Replacements in a nanobody against an HTH Mu-type domain-containing protein

The target was an HTH Mu-type domain-containing protein from Pasteurellaceae.

Target sequence: MKEWYTLKELLAVGGLPSTPQGIILYAKRDKWRRRRVAGVKGNIFEYYVYDMPKSVQCSLGVTQEALLQQEVIDDIQKENENFLNKILSDIKNVLVNNGVSKIRENSSVTKEEEALLSYYRKSSEKDKTIILNMAETIYKTSNN

Starting nanobody, numbered sequentially: EVQLVESGGGLVQAGGSLRLSCVASGITLGRYKNAWYRQPPGNERDWVATIRRLSTEYADSVKGRFTVSRDNAKNTLYLQMNSLEPEDTATYYCWDGYYDIWGQGTLVTVSS

Predicted complex (target, then binder):
């Protein structure tokens, strides 16, 4: 199912401003997730359909069932991100509080941990989900 | 009639706390995302916090100070605001994402 739409595609949809600038301002106000279109020259961006007004979602063919399904997926994804961020923060605090001198010499996070966070934060939303699922699976199979 | 009604706004000193409530009627909260937004005087409306069934999310400017919650039995959305700063002065709006409905807003003024 198509989940990401360009400004050009959104100009054909009623219920949104009729200019690209108007849509950009609307999307900024309402915090629509956006991403750069890969493999295309220039800065062409796409917007996430489930962040748009409900009338626009309906016009783009999103059913009520799909909307509720994606809500569950988005909820779980956000909770997983919150959990990962909590774990990384807790690891940092434990290492600092236990006074491990070698780690303190290299600041609060290791180079490997910093790289992992950087890769995650720069990944697409799809790839973020893959990273989280892999980490959870490894943890669960290693600790069960 | 379907509506969202915010309450709990008012004047508060910097460093103080307030709890906003948003009571829904004609619809049931809890099955889709709800959010708080705010509009500072003379500025655009800004997102503050979102609550879903499992997760919450906050704007960076309020993270650690504000807590969104929802009581489905009372059909009410809450925003607990602690360590208030003058920059938090705004009209606060609640929003239901399933029906795309907004409340009328409640004014919060934080004095220095």
């Amino acid at each position: 199912m198509k989940e990401w739409y360009t400004l050009k595609e959104l100009l054909a949809v009623g219920g949104l401003p009729s200019t690209p600038q108007g849509i950009i301002l609307y999307a900024k106000r309402d915090k629509w997730r956006r991403r750069r279109v890969a493999g295309v020259k220039g800065n062409i961006f796409e917007y996430y359909v489930y962040d748009m007004p409900k009338s626009v979602q309906c016009s783009l063919g999103v059913t009520q069932e799909a909307l509720l399904q994606q809500e569950v997926i988005d909820d779980i994804q956000k909770e997983n991100e919150n959990f990962l961020n909590k774990i990384l923060s807790d690891i940092k605090n434990v290492l600092v509080n236990n006074g491990v001198s070698k780690i303190r010499e290299n600041s609060s996070v290791t180079k490997e941990e910093e790289a992992l966070l950087s890769y995650y934060r720069k990944s697409s939303e799809k790839d973020k989900t893959i990273i989280l699922n892999m980490a959870e699976t490894i943890y669960k199979t290693s600790n069960n | 009639e379907v509506q969202l009604v915010e309450s709990g706004g008012g004047l508060v000193q910097a460093g103080g706390s307030l709890r906003l409530s948003c009571v829904a009627s004609g619809i049931t909260l809890g099955r889709y995302k709800n959010a708080w937004y705010r509009q500072p005087p003379g500025n655009e409306r800004d997102w503050v916090a979102t609550i879903r069934r499992l997760s919450t999310e906050y704007a960076d400017s309020v993270k650690g100070r504000f807590t969104v919650s929802r009581d489905n039995a009372k059909n009410t959305l809450y925003l607990q605001m602690n360590s208030l700063e003058p920059e938090d002065t705004a009209t606060y709006y609640c929003w239901d994402g399933y029906y795309d409905i907004w409340g009328q807003g409640t004014l919060v003024t934080v004095s220095s």

All structures and binding effects were predicted from computed models, not measured.

The first design was Arg53Asp/Leu54Val, in CDR2. Both original residues made backbone hydrogen bonds to target Asp75, and Leu54 also rested against it. Given these replacements, the nanobody was predicted to bind far worse. No reliable pose emerged, possibly because the new aspartate repelled that acidic residue.

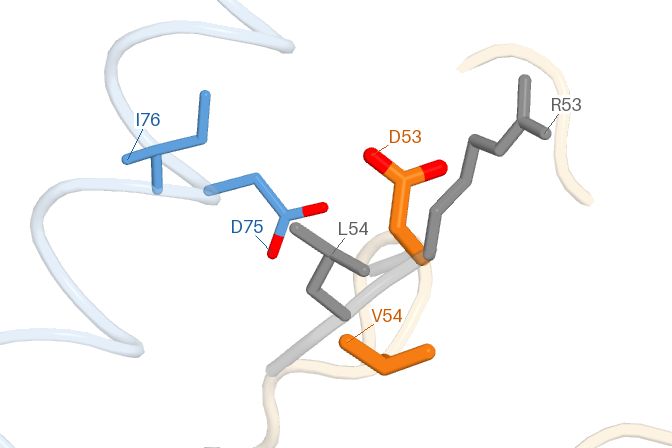
Arg53Asp/Leu54Val overlaid on the parent's pose, with old side chains gray, new ones orange, and target Asp75 and Ile76 blue. Each close-up shows one of several predicted models, with close polar atoms joined by dashes; the text goes by what most predictions agree on, which may be fewer bonds.

Lys33Arg/Arg52Lys/Ser55Asn altered three contacting residues. Lys33 made a backbone hydrogen bond to target Glu71, Arg52 formed a salt bridge with it, and Ser55 hydrogen-bonded to target Asp75. The design was notable for greatly impairing predicted binding. It could not be placed with confidence, suggesting that preserving charge was not enough.

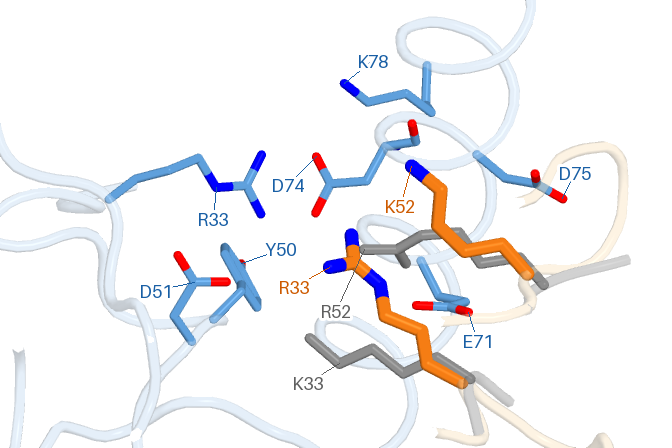
Lys33Arg/Arg52Lys overlaid near target Tyr50, Glu71 and Asp75.

Arg52Tyr/Asp100Lys replaced the arginine paired with target Glu71 and a CDR3 aspartate that grazed target Pro53 and Lys54. Once these were introduced, the nanobody became a far weaker predicted binder. Its position was uncertain, and loss of the salt bridge was a plausible cause.

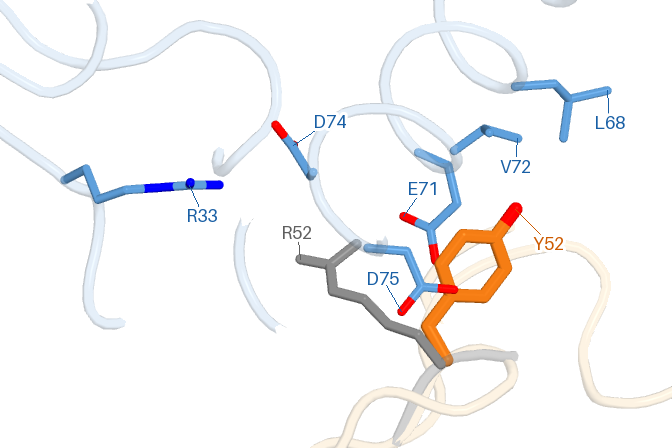
Arg52Tyr overlaid near target Glu71 and Asp75.

Next came Arg53Gln/Tyr98Trp/Tyr99Asp. Arg53 bonded to target Asp75 through its backbone, Tyr98 in CDR3 lay against target Leu67 and Leu68 with a backbone bond to target Lys54, and Tyr99 had no steady partner. When the replacements were modeled, the complex was stabilized, and this design became the parent.

Gln53 kept the backbone bond, Trp98 packed against target Lys54, Gln64 and Leu68, and Asp99 stayed unengaged. Framework Tyr37 gained a hydrogen bond to target Asp30, while binder Lys33 lost its hold on target Glu71. The larger indole ring may have covered more surface, though no single replacement could be credited.

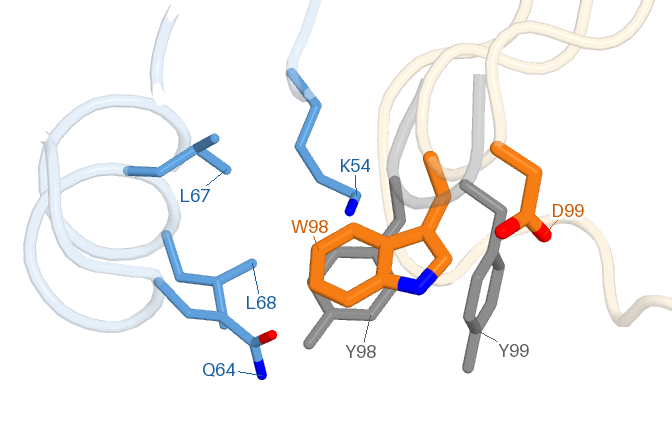
Tyr98Trp/Tyr99Asp with target Lys54, Gln64, Leu67 and Leu68.

Arg52Asn/Leu54Asp changed the salt-bridge partner of target Glu71 and the leucine lying against target Asp75 and Glu79. With this pair, the nanobody was expected to bind far worse than its parent. No dependable pose was found. Removing a positive charge and adding a negative one probably suited the acidic helix poorly.

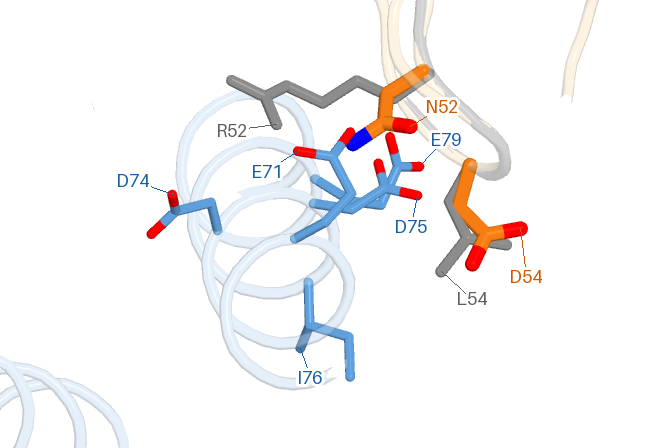
Arg52Asn/Leu54Asp overlaid near target Glu71, Asp75 and Glu79.

Arg52His/Gly97Trp replaced the same arginine and a CDR3 glycine that brushed target Lys54. It merited attention for a steep fall in predicted binding. The contacts were unresolved, but histidine, shorter and mostly neutral, was unlikely to keep the salt bridge, and tryptophan may have crowded the loop.

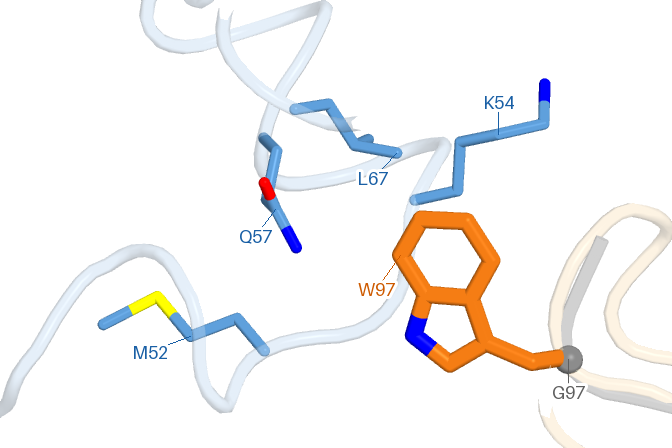
Gly97Trp overlaid near target Met52, Lys54 and Gln57.

Tyr32Thr/Arg52Tyr/Thr56Tyr again removed the arginine, along with a CDR1 ring resting on target Leu67 and Glu71 and a threonine whose backbone bonded to target Asn82. Once so changed, the nanobody was a much weaker binder in the model. It found no clear placement, perhaps because ring packing and charge pairing were lost together.

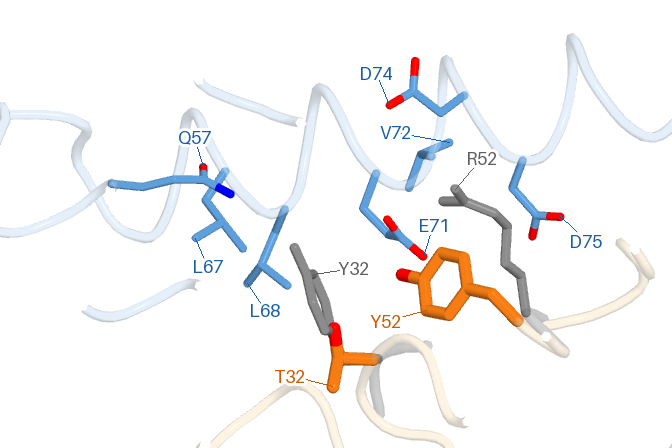
Tyr32Thr/Arg52Tyr overlaid near target Leu67, Glu71 and Asp75.

Lys33Arg/Asn34Ala lay in CDR1, where Lys33 now only skimmed target Tyr50 and Glu71, and Asn34 had no lasting contact. When this pair was modeled, the complex became more stable, and the design was carried forward as the parent.

Binder Arg33 hydrogen-bonded to the backbone of target Tyr50 and Met52, and engaged target Glu71 through a salt bridge, packing and a backbone bond. Binder Tyr32 gained a hydrogen bond to target Gln57, while Ala34 had no steady contact. Arginine's guanidinium group can serve several acceptors at once, which may explain the gain, although the alanine could have helped indirectly. Lys33Arg had earlier appeared in a losing design, so context evidently mattered.

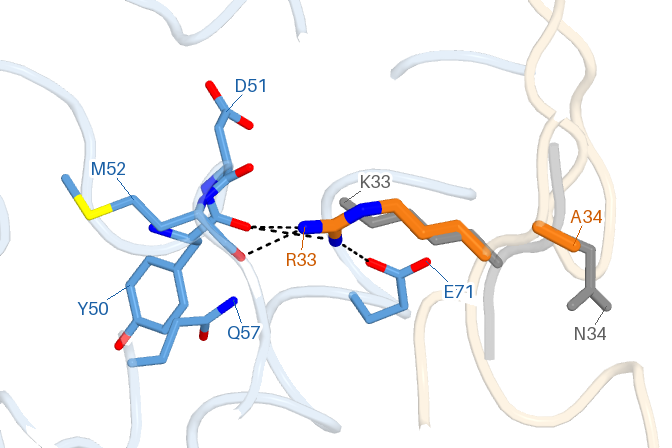
Lys33Arg/Asn34Ala with target Tyr50, Met52, Gln57 and Glu71.

Arg31Glu/Asp99Asn/Asp100Ser changed the periphery. Arg31 lightly touched target Leu68, Asp100 lightly touched target Pro53, and Asp99 had no regular partner. Given these replacements, the nanobody was predicted to bind worse. Glu31 and Asn99 made no steady contact, and Ser100 grazed target Pro53 and Lys54. Binder Trp98 gained packing against target Leu67 but lost a backbone bond to target Lys54, binder Arg52 stopped packing against target Glu71, and framework Arg45 approached the like-charged target Arg29. These indirect shifts may have caused the decline.

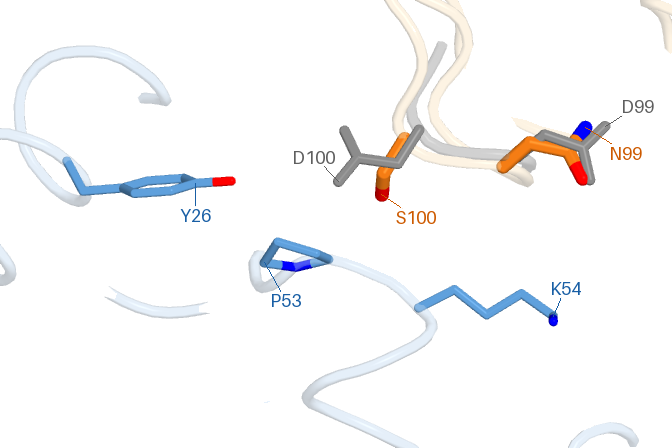
Asp99Asn/Asp100Ser with target Tyr26, Pro53 and Lys54.

Tyr32Lys/Arg33Met/Leu54Ala replaced the hydrogen-bond partner of target Gln57, the arginine linking target Tyr50, Met52 and Glu71, and the leucine against target Asp75 and Glu79. It was instructive because computed binding fell sharply. No trustworthy pose remained. Methionine cannot reproduce arginine's polar bonds, which probably contributed.

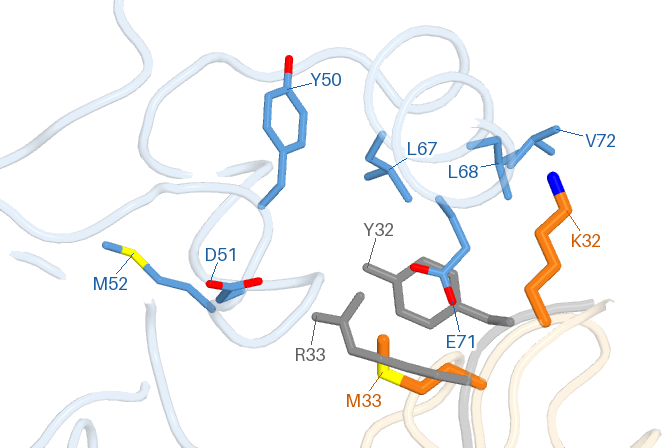
Tyr32Lys/Arg33Met overlaid near target Tyr50, Met52, Leu67 and Glu71.

In Ser55Arg/Trp98Tyr, the serine had bonded to target Asp75 while nestling against target Lys78 and Glu79, and the tryptophan had covered target Lys54, Gln64 and Leu68. Once both were replaced, predicted binding became far weaker. The arrangement was uncertain, but arginine may have been too bulky and tyrosine too small.

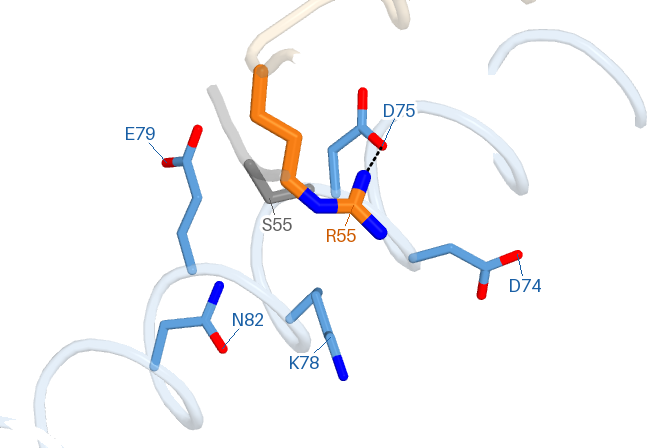
Ser55Arg with target Asp75, Lys78 and Glu79.

Arg33Ser/Thr56Asp changed the arginine reaching target Tyr50, Met52 and Glu71 and the threonine bonded to target Asn82. When it was modeled, the complex was greatly destabilized and had no well-defined geometry. Serine was presumably too short to span arginine's partners.

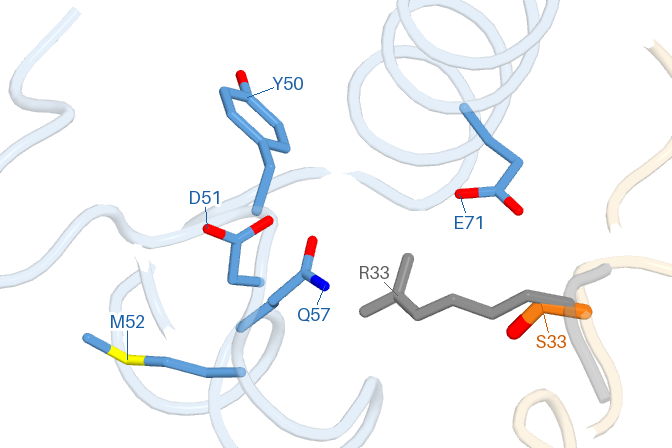
Arg33Ser overlaid near target Tyr50, Met52 and Glu71.

Arg33Thr/Arg52Ala/Leu54Lys replaced both arginines paired with target Glu71, plus the leucine beside target Asp75 and Glu79. With these replacements, the nanobody was expected to bind far worse. It had no convincing pose, and the added lysine apparently could not make up for two salt bridges.

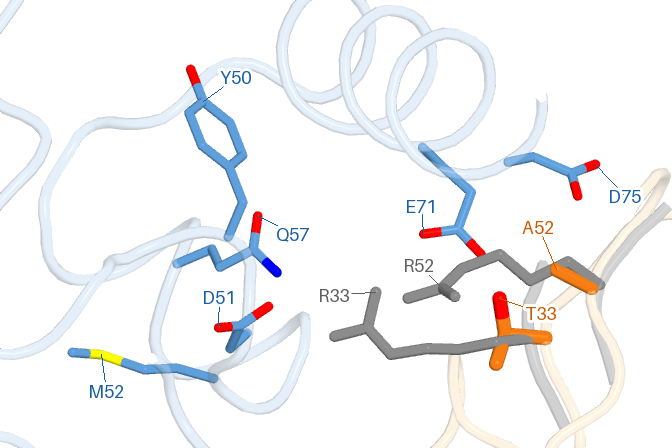
Arg33Thr/Arg52Ala overlaid near target Tyr50, Glu71 and Asp75.

Gly97Arg/Trp98Tyr altered the glycine skimming target Lys54 and the tryptophan against target Lys54, Gln64 and Leu68. It deserved a look because predicted binding dropped greatly. Arg97 only grazed target Asp30 and Pro53. Tyr98 kept packing and a backbone bond with target Lys54 but lacked tryptophan's other two partners. Binder Tyr32 traded target Gln57 and Leu67 for Leu68, and binder Arg33 lost its bond to target Met52, so changing CDR3 seemed to loosen CDR1 too.

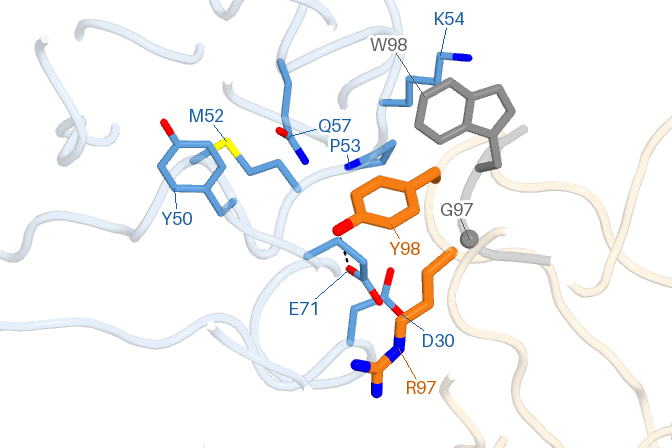
Gly97Arg/Trp98Tyr near target Asp30, Pro53 and Lys54, with the parent overlaid on the new pose.

Gly97Asn/Trp98Tyr replaced the same two neighbors of target Lys54. Once these were introduced, the nanobody became a far weaker predicted binder, with no reliable placement. Trp98Tyr was a likely contributor, but it was never tested alone.

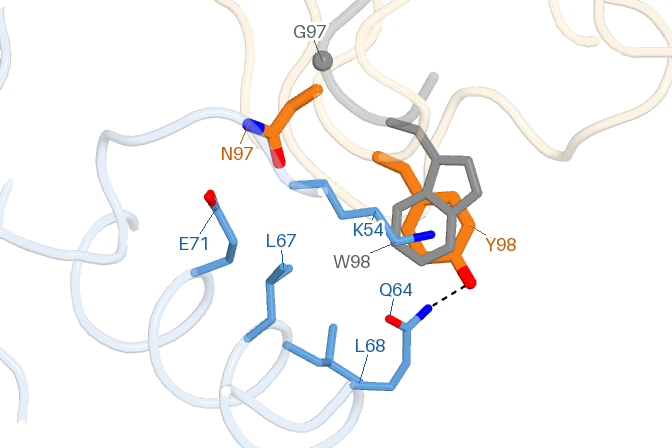
Gly97Asn/Trp98Tyr with target Lys54, Gln64 and Leu68.

Arg52Lys/Ser55Val changed a salt-bridge partner of target Glu71 and a hydrogen-bond partner of target Asp75. When the pair was modeled, the complex was much less stable, and its contacts could not be assigned. Lysine may have lacked arginine's reach, and valine had no hydroxyl to offer.

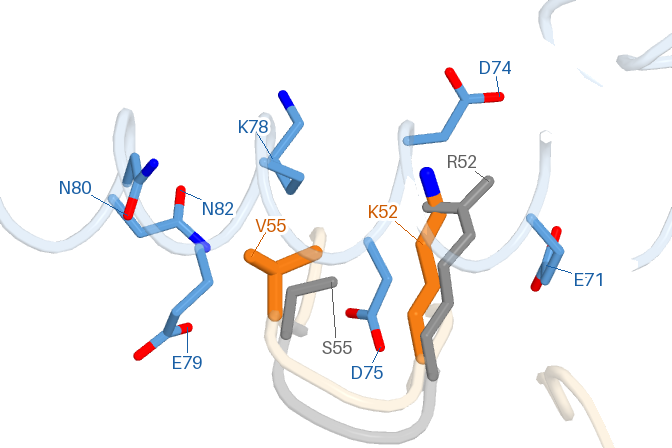
Arg52Lys/Ser55Val overlaid near target Glu71, Asp75 and Lys78.

Gln53Tyr/Leu54Tyr replaced two residues whose backbones bonded to target Asp75. Given both tyrosines, the nanobody was predicted to bind far worse. No clear pose showed why, although two large rings might have distorted the loop.

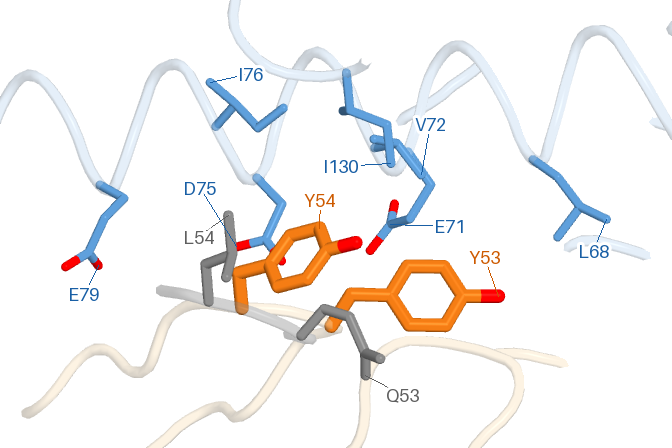
Gln53Tyr/Leu54Tyr with target Val72, Asp75, Ile76 and Glu79.

The best design overall carried Lys33Arg/Asn34Ala/Arg53Gln/Tyr98Trp/Tyr99Asp. Its interface was modeled confidently, and it was predicted to bind far better than the starting nanobody.

Final sequence: EVQLVESGGGLVQAGGSLRLSCVASGITLGRYRAAWYRQPPGNERDWVATIRQLSTEYADSVKGRFTVSRDNAKNTLYLQMNSLEPEDTATYYCWDGWDDIWGQGTLVTVSS

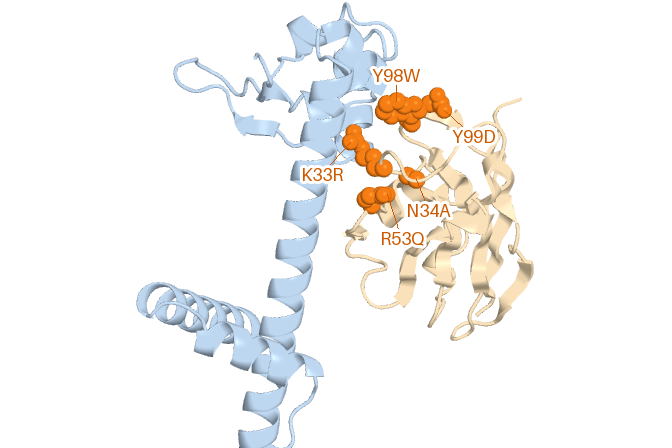
The final complex, with the target pale blue, the binder pale orange, and side chains differing from the start as orange spheres.

The predictions favored arginines at binder positions 33 and 52, both paired with target Glu71, the former also reaching the backbone of target Tyr50 and Met52. They favored a CDR2 backbone holding target Asp75 through positions 53 to 55, with leucine at 54 and a small hydroxyl-bearing serine at 55. Binder Tyr32 and Trp98 supplied aromatic packing around target Leu67 and Leu68. Binder Glu57, paired with target Lys78, and framework Tyr37, Trp47 and Trp102, against target Arg29 to Lys31, completed the interface but were never varied.

The predictions disfavored every design that replaced binder Arg52 or removed Arg33 or Trp98, as well as those adding acidic or bulky residues at positions 53 to 56 or enlarging Gly97. Because replacements always came in groups, each preference remained an inference.